# Fitting a nanobody to a helix and strand of a SUF assembly protein

Acidic side chains are costly to take out of water, while hydrophobic ones favor burial. This site on a bacterial SUF system Fe-S cluster assembly protein mixes both along a strand and a neighboring helix, so a binder must cover nonpolar surface while accommodating charge. Every structure and binding effect described here is computed rather than measured.

Target sequence: MDTGKIKEQIIEQIQTIYDPEIPVDIWELGLIYDIDVKEDGSVILLMTLTSPACPVAESLPMEVQEKVIGLAGVTDVDLRLVWDPPWSKERMSDEAKLALDMF

Starting nanobody (VHH): QVQLQESGGGLVQAGGSLRLSCAASGSISDYNAVTWYRQAPGKQREWVATMYSVGIIKYASSVEGRFTLSRDNAKNTVYLQMNSLKPEDTAVYYCNLRGLLSEYWGQGTQVTVSS

Folding the sequences together gives this model.
């Protein structure tokens, strides 16, 4: 099994998912803290939200899980929502910061 | 805090059927996924099947077509119907309930398939 290839495909799927309040995909936004692809194709995925009071606290993680479940070679998806460290704007990519005129 | 209780295991002849139950002390619809794993003596724990809250069900290739997951939300119970059982299905079967912030395991139920 090529876990690195699967991880790249997971990232590609995540890049299609956008935050409803900030117009960048959630990968560039820095919401994904870790992706662990095991040799049996199981995936542990750690993500956060821009705040604990985010109105999409259920729907956004569910969208991520659904897209990752659909990938070839993925057997099981364990998606976890984490609050430590809390998300901040500094976690955004330089490209995303430029697109949002934050420099 | 949720407690899980597996039941329905036992001894069965090859080609036979068993239905495992995983009863939760709380609402299972509040969680992302309910998963069955199994572990035979001396082997690593093996993923069997997962039912996601959105209705997607995935099976390990070794059991697909023979095993079926279902649930009864009113009883907070998940079922694993196991048909056409083979000796290699012999294991302790564990129920696992996962949410975004929590995970719970049952104690396991023994399934033994004799030839």
């Amino acid at each position: 099994m090529d876990t690195g290839k699967i991880k790249e495909q997971i990232i590609e799927q995540i890049q299609t998912i956008y935050d409803p309040e900030i117009p960048v995909d959630i990968w560039e936004l820095g919401l994904i803290y870790d992706i662990d692809v095991k040799e049996d194709g199981s995936v542990i995925l750690l993500m956060t939200l821009t705040s604990p009071a985010c109105p999409v606290a259920e729907s956004l993680p569910m969208e991520v899980q659904e897209k990752v479940i659909g990938l070839a070679g993925v057997t099981d998806v364990d998606l976890r929502l984490v609050w430590d460290p809390p998300w901040s704007k500094e976690r955004m990519s330089d490209e995303a910061k430029l697109a949002l005129d934050m420099f | 805090q949720v407690q899980l209780q597996e039941s329905g295991g036992g001894l069965v002849q090859a080609g036979g059927s068993l239905r495992l139950s995983c009863a939760a002390s709380g609402s299972i619809s509040d969680y992302n996924a309910v998963t069955w794993y199994r572990q035979a003596p001396g082997k690593q724990r093996e993923w069997v099947a997962t039912m996601y809250s959105v209705g997607i069900i995935k099976y390990a290739s070794s059991v697909e077509g023979r095993f079926t997951l279902s649930r009864d939300n009113a009883k907070n119970t998940v079922y694993l119907q196991m048909n056409s059982l083979k000796p290699e299905d012999t294991a302790v079967y564990y129920c696992n309930l996962r949410g975004l912030l929590s995970e719970y395991w049952g104690q396991g139920t023994q399934v033994t398939v004799s030839s």

Numbering is sequential along each chain. Each design is built on the template, the best design so far.

At the start, the binder's Tyr37, Thr50, Tyr52 and Arg98 converge on target Asp76. The binder's CDR2 loop lies against the target helix around Ile69, while CDR3 reaches target Pro61, Leu79 and Leu81.

## The acidic strand and its nonpolar neighbors

With Y52F/R98Y, predicted binding falls sharply. In the template, Tyr52 hydrogen-bonds to target Asp76 and the Val77 backbone, and binder Arg98 forms salt bridges with target Asp76 and Asp78. The variant has no reliable pose, but removing both a hydroxyl and a positive charge plausibly leaves these acids short of partners.

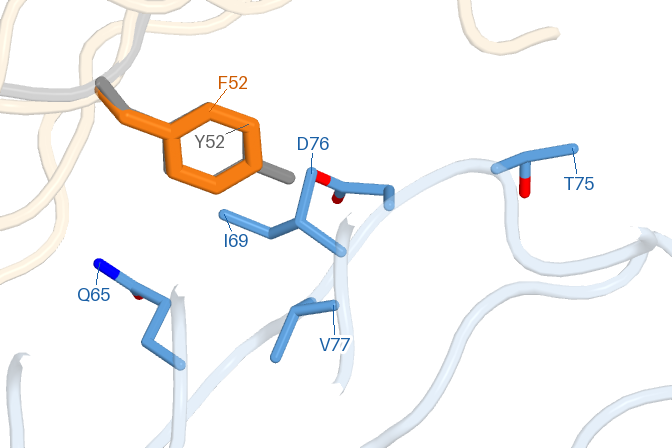
Y52F is overlaid on the template's pose near target Asp76 and Val77, with the old side chain gray, the new one orange and target residues blue. Throughout, dashed lines are the polar contacts of just the one model drawn; some don't hold up in repeat predictions, and the text doesn't count them.

With T50M/L100N in place, the binder is predicted to underperform the template badly. Binder Thr50 hydrogen-bonds to target Asp76, while binder Leu100 rests against target Pro61, Leu79 and Leu81. The new contacts are uncertain, but both replacements look mismatched: nonpolar methionine beside an acid, and polar asparagine on a hydrophobic patch.

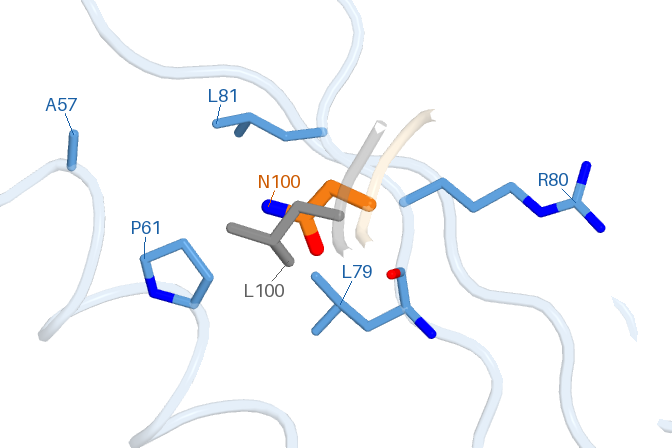
L100N is overlaid on the template's pose beside target Pro61, Leu79 and Leu81.

In the Y52F/E103L variant, modelled recognition of the target is far poorer. Binder Glu103 sits near target Asp78, so leucine might be expected to relieve repulsion. Any such benefit is outweighed, and without a dependable pose the loss cannot be assigned to either replacement.

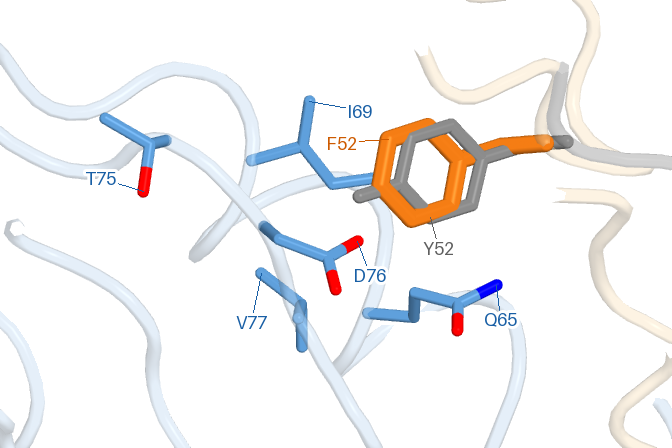
Y52F is superimposed on the template's pose among target Gln65, Ile69 and Asp76.

The model suggests that Y52F/L100Y leaves affinity lower than before. The binder loses a hydroxyl beside target Asp76 and gains a larger, hydroxyl-bearing ring at the hydrophobic patch. The resulting arrangement is too uncertain to explain the decline.

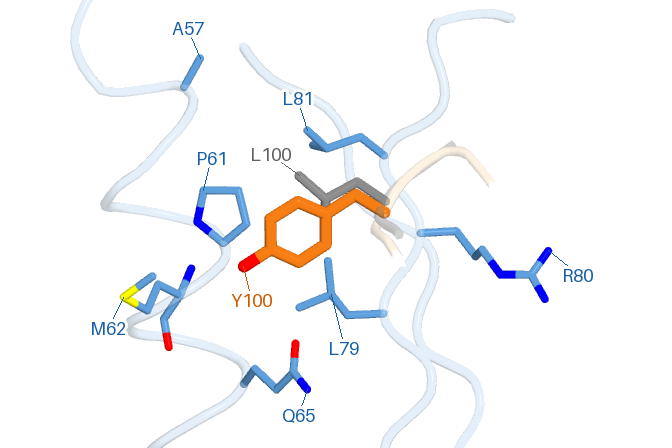
L100Y appears with target Pro61, Met62, Leu79 and Leu81.

If T50R/L100W is introduced, the predicted verdict is essentially no change. Binder Arg50 forms a salt bridge with target Asp76, and binder Trp100 extends its packing to target Met62 and Gln65. However, the backbone hydrogen bond to target Leu81 disappears, as do contacts made by the binder's framework residues Tyr37 and Trp47. Gains and losses may cancel, and the template stays.

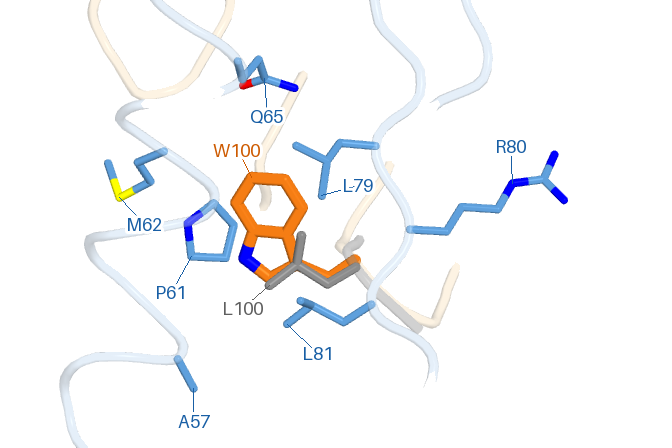
L100W is shown beside target Met62, Gln65 and Leu81.

## CDR2 and the helix face

Computed binding drops steeply with Y52V/K58N. The template's Tyr52 and Lys58 both lean on target Ile69, and the lysine hydrogen-bonds to the target backbone at Ile69 and Val74. Shorter side chains probably cannot span these distances, although no trustworthy pose confirms it.

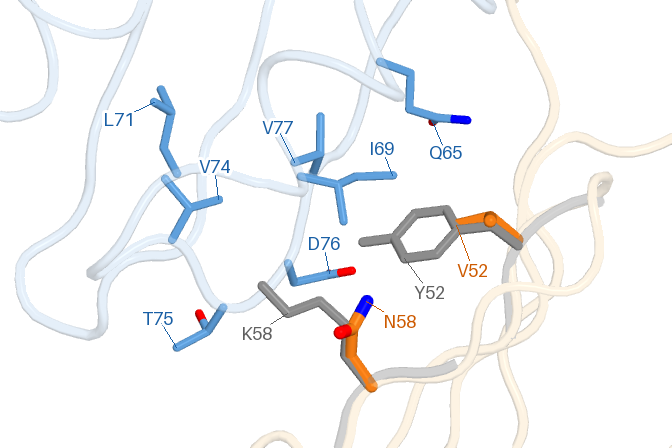
Y52V/K58N is overlaid on the template's pose near target Ile69, Val74 and Asp76.

With Y52F/S53R in place, the modelled binder roughly matches the template, which is retained. Binder Phe52 packs against target Gln65, Ile69, Asp76 and Val77, but the hydrogen bonds from binder Tyr52 and Tyr37 are gone. Where binder Ser53 only grazes target Met62, arginine lies against it and forms a salt bridge with target Glu58. The hydroxyl at position 52 is thus dispensable here, perhaps because the arginine compensates.

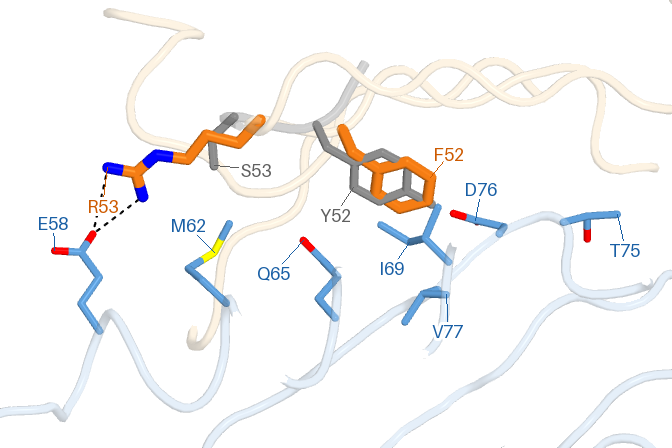
Y52F/S53R appears with target Glu58, Met62, Ile69 and Asp76.

In the Y52N/V54A variant, predicted recognition is much poorer than in the template. Binder Tyr52 covers target Gln65 and Ile69, and binder Val54 meets target Glu66. Shrinking both likely strips packing from the helix, though the new geometry is unresolved.

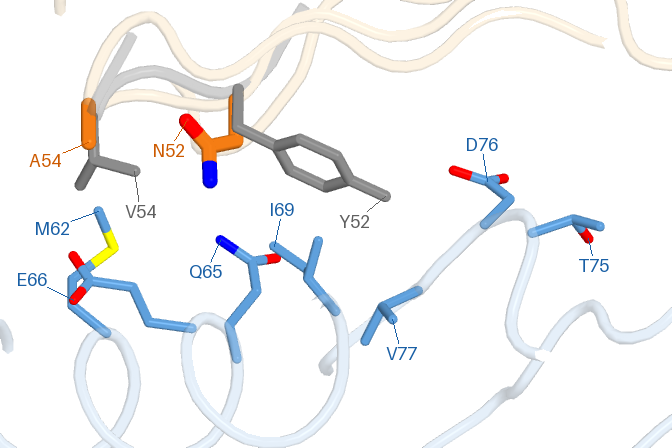
Y52N/V54A is laid onto the template's pose beside target Gln65, Glu66 and Ile69.

## The hydrophobic patch and the flanks of the strand

The model suggests that S53W/L100V leaves affinity far lower, and it offers no clear pose. Tryptophan may be too bulky beside target Met62, or valine too short to replace the binder's leucine against target Pro61, Leu79 and Leu81.

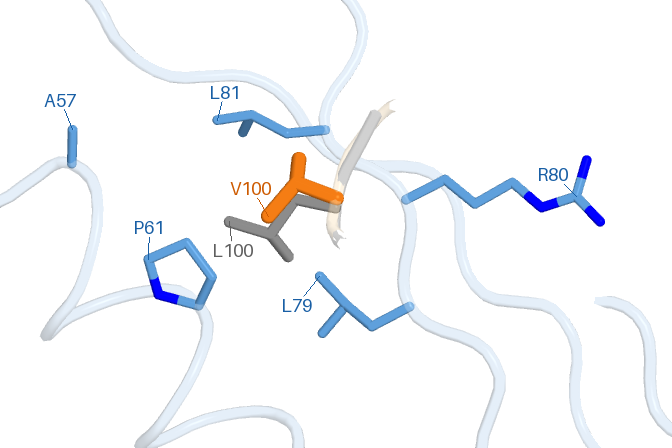
L100V is overlaid on the template's pose near target Pro61, Leu79 and Leu81.

If K58Q/R98T is introduced, the computed verdict is severe impairment. Binder Lys58 and Arg98 both donate hydrogen bonds to the target backbone, and the arginine also pairs with the strand's aspartates. The variant cannot be placed reliably, but its shorter, neutral side chains presumably sacrifice reach as well as attraction.

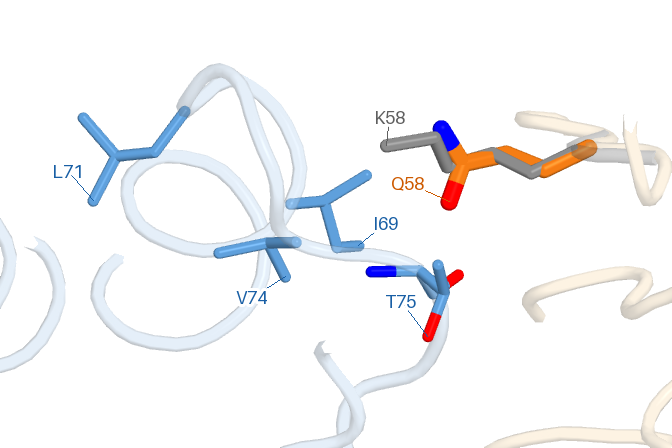
K58Q is superimposed on the template's pose beside target Ile69 and Val74.

With L100F/L101I, predicted binding goes up. Binder Phe100 keeps leucine's contacts, including the backbone hydrogen bond with target Leu81, and adds target Met62. Binder Ile101 touches target Leu81 as its predecessor does. The phenyl ring may fill the patch better without displacing the backbone, though either replacement could contribute. This design becomes the template.

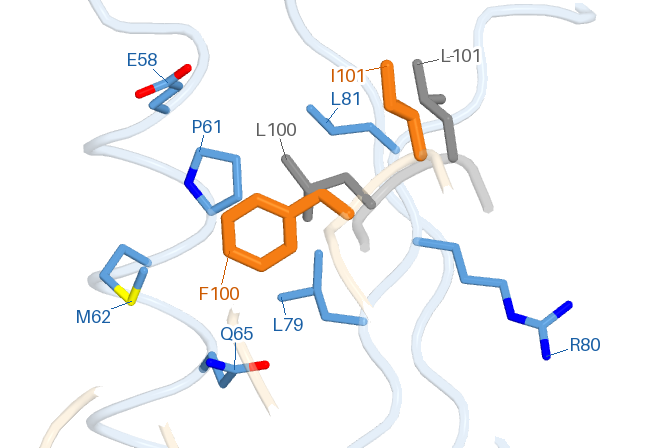
L100F/L101I is shown with target Pro61, Met62, Leu79 and Leu81.

With Y52W/V54T in place, the binder is predicted to outbind the new template. Binder Trp52 gives up tyrosine's hydrogen bonds to the target backbone and its contact with target Gln65, and lies across target Ile69, Asp76 and Val77. Binder Thr54 meets target Glu66 as valine does. A broader ring and a more polar neighbor for the acid could both help, and both replacements are carried forward.

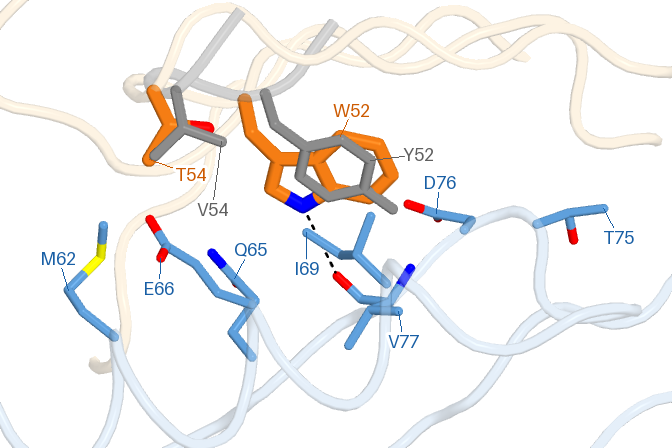
Y52W/V54T appears beside target Glu66, Ile69, Asp76 and Val77.

In the T35K/R98N variant, modelled recognition about equals the template's. Binder Asn98 loses arginine's salt bridges and only skims the strand. Meanwhile binder Lys35, replacing a threonine with little contact, takes over the salt bridge to target Asp76 and the hydrogen bond to the Val77 backbone. This suggests that the positive charge can come from another loop. The template is unchanged.

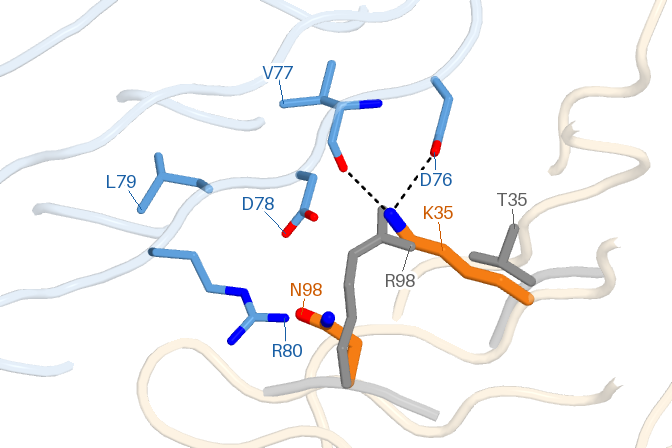
T35K/R98N is shown along target Asp76, Val77 and Asp78.

The model suggests that W52Y/F100L leaves affinity lower than before. Binder Tyr52 recovers hydrogen bonds but loses tryptophan's packing on the strand, and binder Leu100 packs only against target Pro61, though its backbone bond persists. Because binder Thr54 and Ile101 remain, this reversal supports the two aromatic replacements as a pair, without separating them. Both stay in the template.

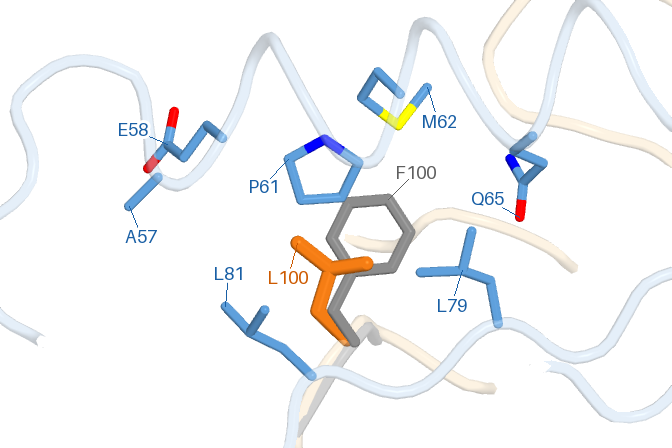
F100L appears with target Pro61, Met62, Leu79 and Leu81.

## Charged and polar positions across the loops

If T35R/E103R is introduced, the predicted verdict is a large impairment. In this template, Glu103 lies near target Asp78 but also forms a salt bridge with target Arg80. Reversing its charge could create repulsion, while binder Arg35 could crowd the retained Arg98. Without a credible pose, both explanations are tentative.

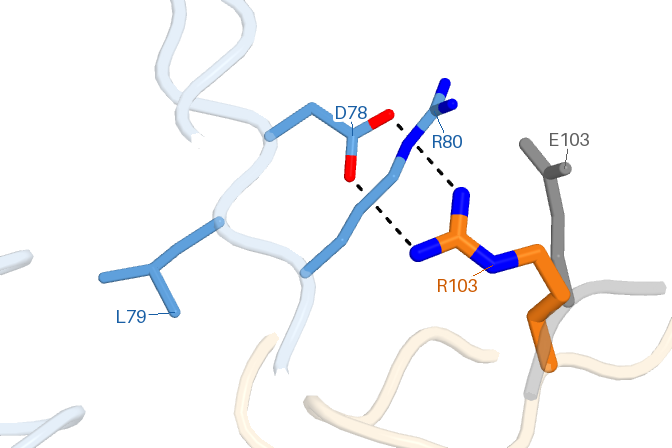
E103R is shown near target Asp78 and Arg80.

Computed binding goes far down with T54I/R98H. Histidine is shorter than arginine and mostly neutral, so it is unlikely to sustain the salt bridges to target Asp76 and Asp78. Isoleucine also puts nonpolar bulk beside target Glu66. The variant's own contacts remain undetermined.

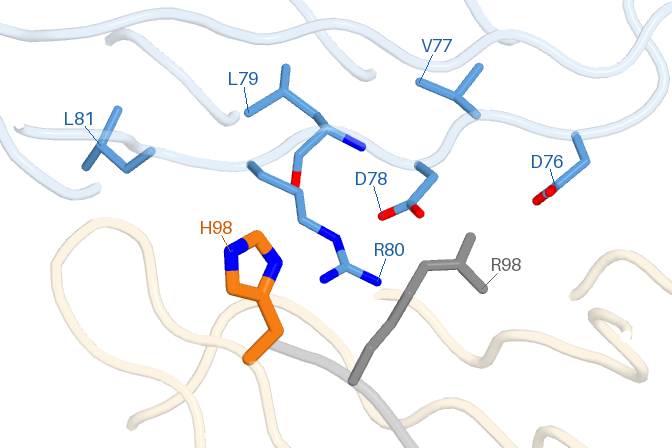
R98H appears beside target Asp76, Val77 and Asp78.

With N32V/G99N in place, the binder is expected to outbind the template. Binder Val32 loses asparagine's hydrogen bond to target Gln65, and binder Asn99, like glycine, scarcely reaches target Leu79. Elsewhere, binder Phe100 gains contact with target Gln65, and binder Glu103 loses its salt bridge to target Arg80. These contacts do not readily explain the gain, which might reflect loop shape. This design becomes the template.

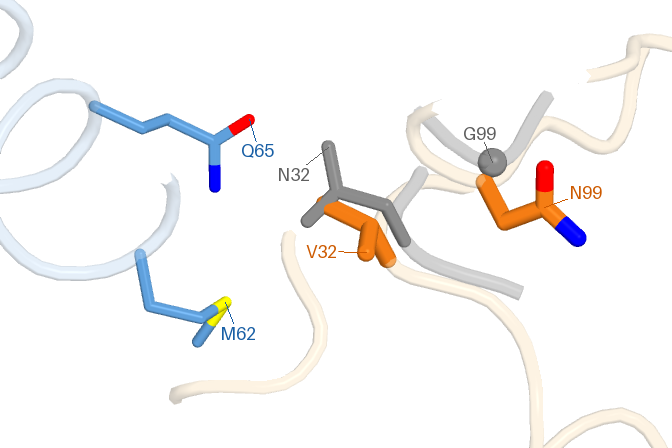
N32V/G99N is shown with target Met62 and Gln65.

In the K58D/F100D variant, predicted recognition is far poorer, with no convincing pose. Aspartate cannot donate the hydrogen bonds that binder Lys58 gives the target backbone, nor cover the hydrophobic patch as binder Phe100 does. Added negative charge probably also repels this acidic site.

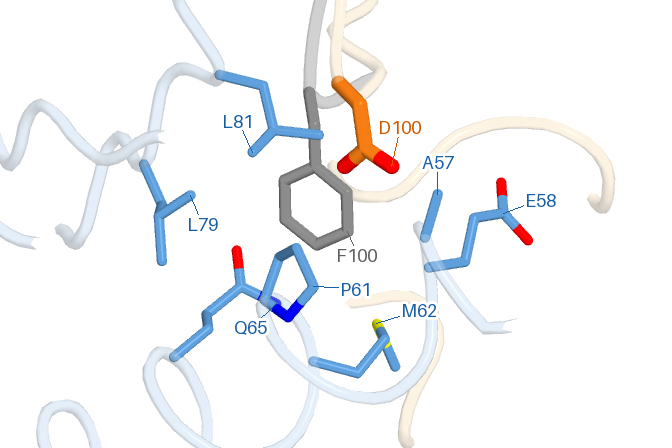
F100D is overlaid on the template's pose among target Pro61, Met62, Leu79 and Leu81.

## The whole interface

The best design carries N32V/Y52W/V54T/G99N/L100F/L101I. It has a confidently modelled interface and is predicted to bind far better than the starting nanobody.

Final sequence: QVQLQESGGGLVQAGGSLRLSCAASGSISDYVAVTWYRQAPGKQREWVATMWSTGIIKYASSVEGRFTLSRDNAKNTVYLQMNSLKPEDTAVYYCNLRNFISEYWGQGTQVTVSS

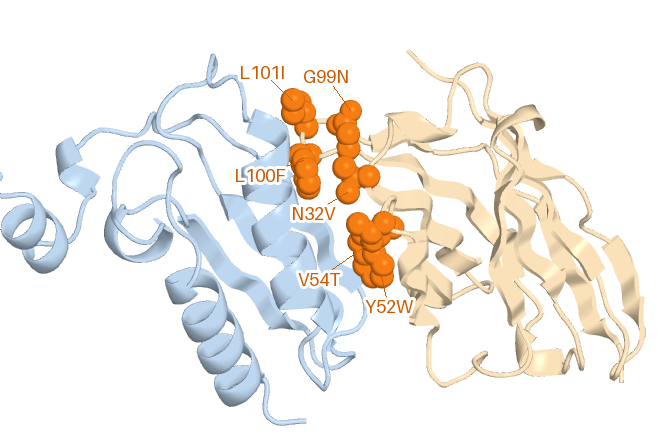
The final complex shows the target in pale blue and the binder in pale orange, with side chains that differ from the start as orange spheres.

The predictions favor aromatic packing on both sides of a positive charge. Binder Trp52 spans the target's helix and strand, while binder Phe100 covers the patch around target Pro61, Met62 and Leu79 and keeps its backbone bond to Leu81. Binder Arg98 pairs with target Asp76 and Asp78, although lysine at binder position 35 appears able to stand in.

Around this core, the favored binder keeps hydrogen-bond donors at Thr50 and Lys58, with nonpolar support from Trp47, Ile56 and Ile101. Since the replacements come in pairs, individual preferences remain inferences. The predictions disfavor designs with small side chains at binder positions 52 or 100, a shorter neutral or acidic residue at 58, or an uncompensated loss of charge at 98. Nor do they reward extra arginines indiscriminately: positive charge seems useful only where it has room and a suitable partner.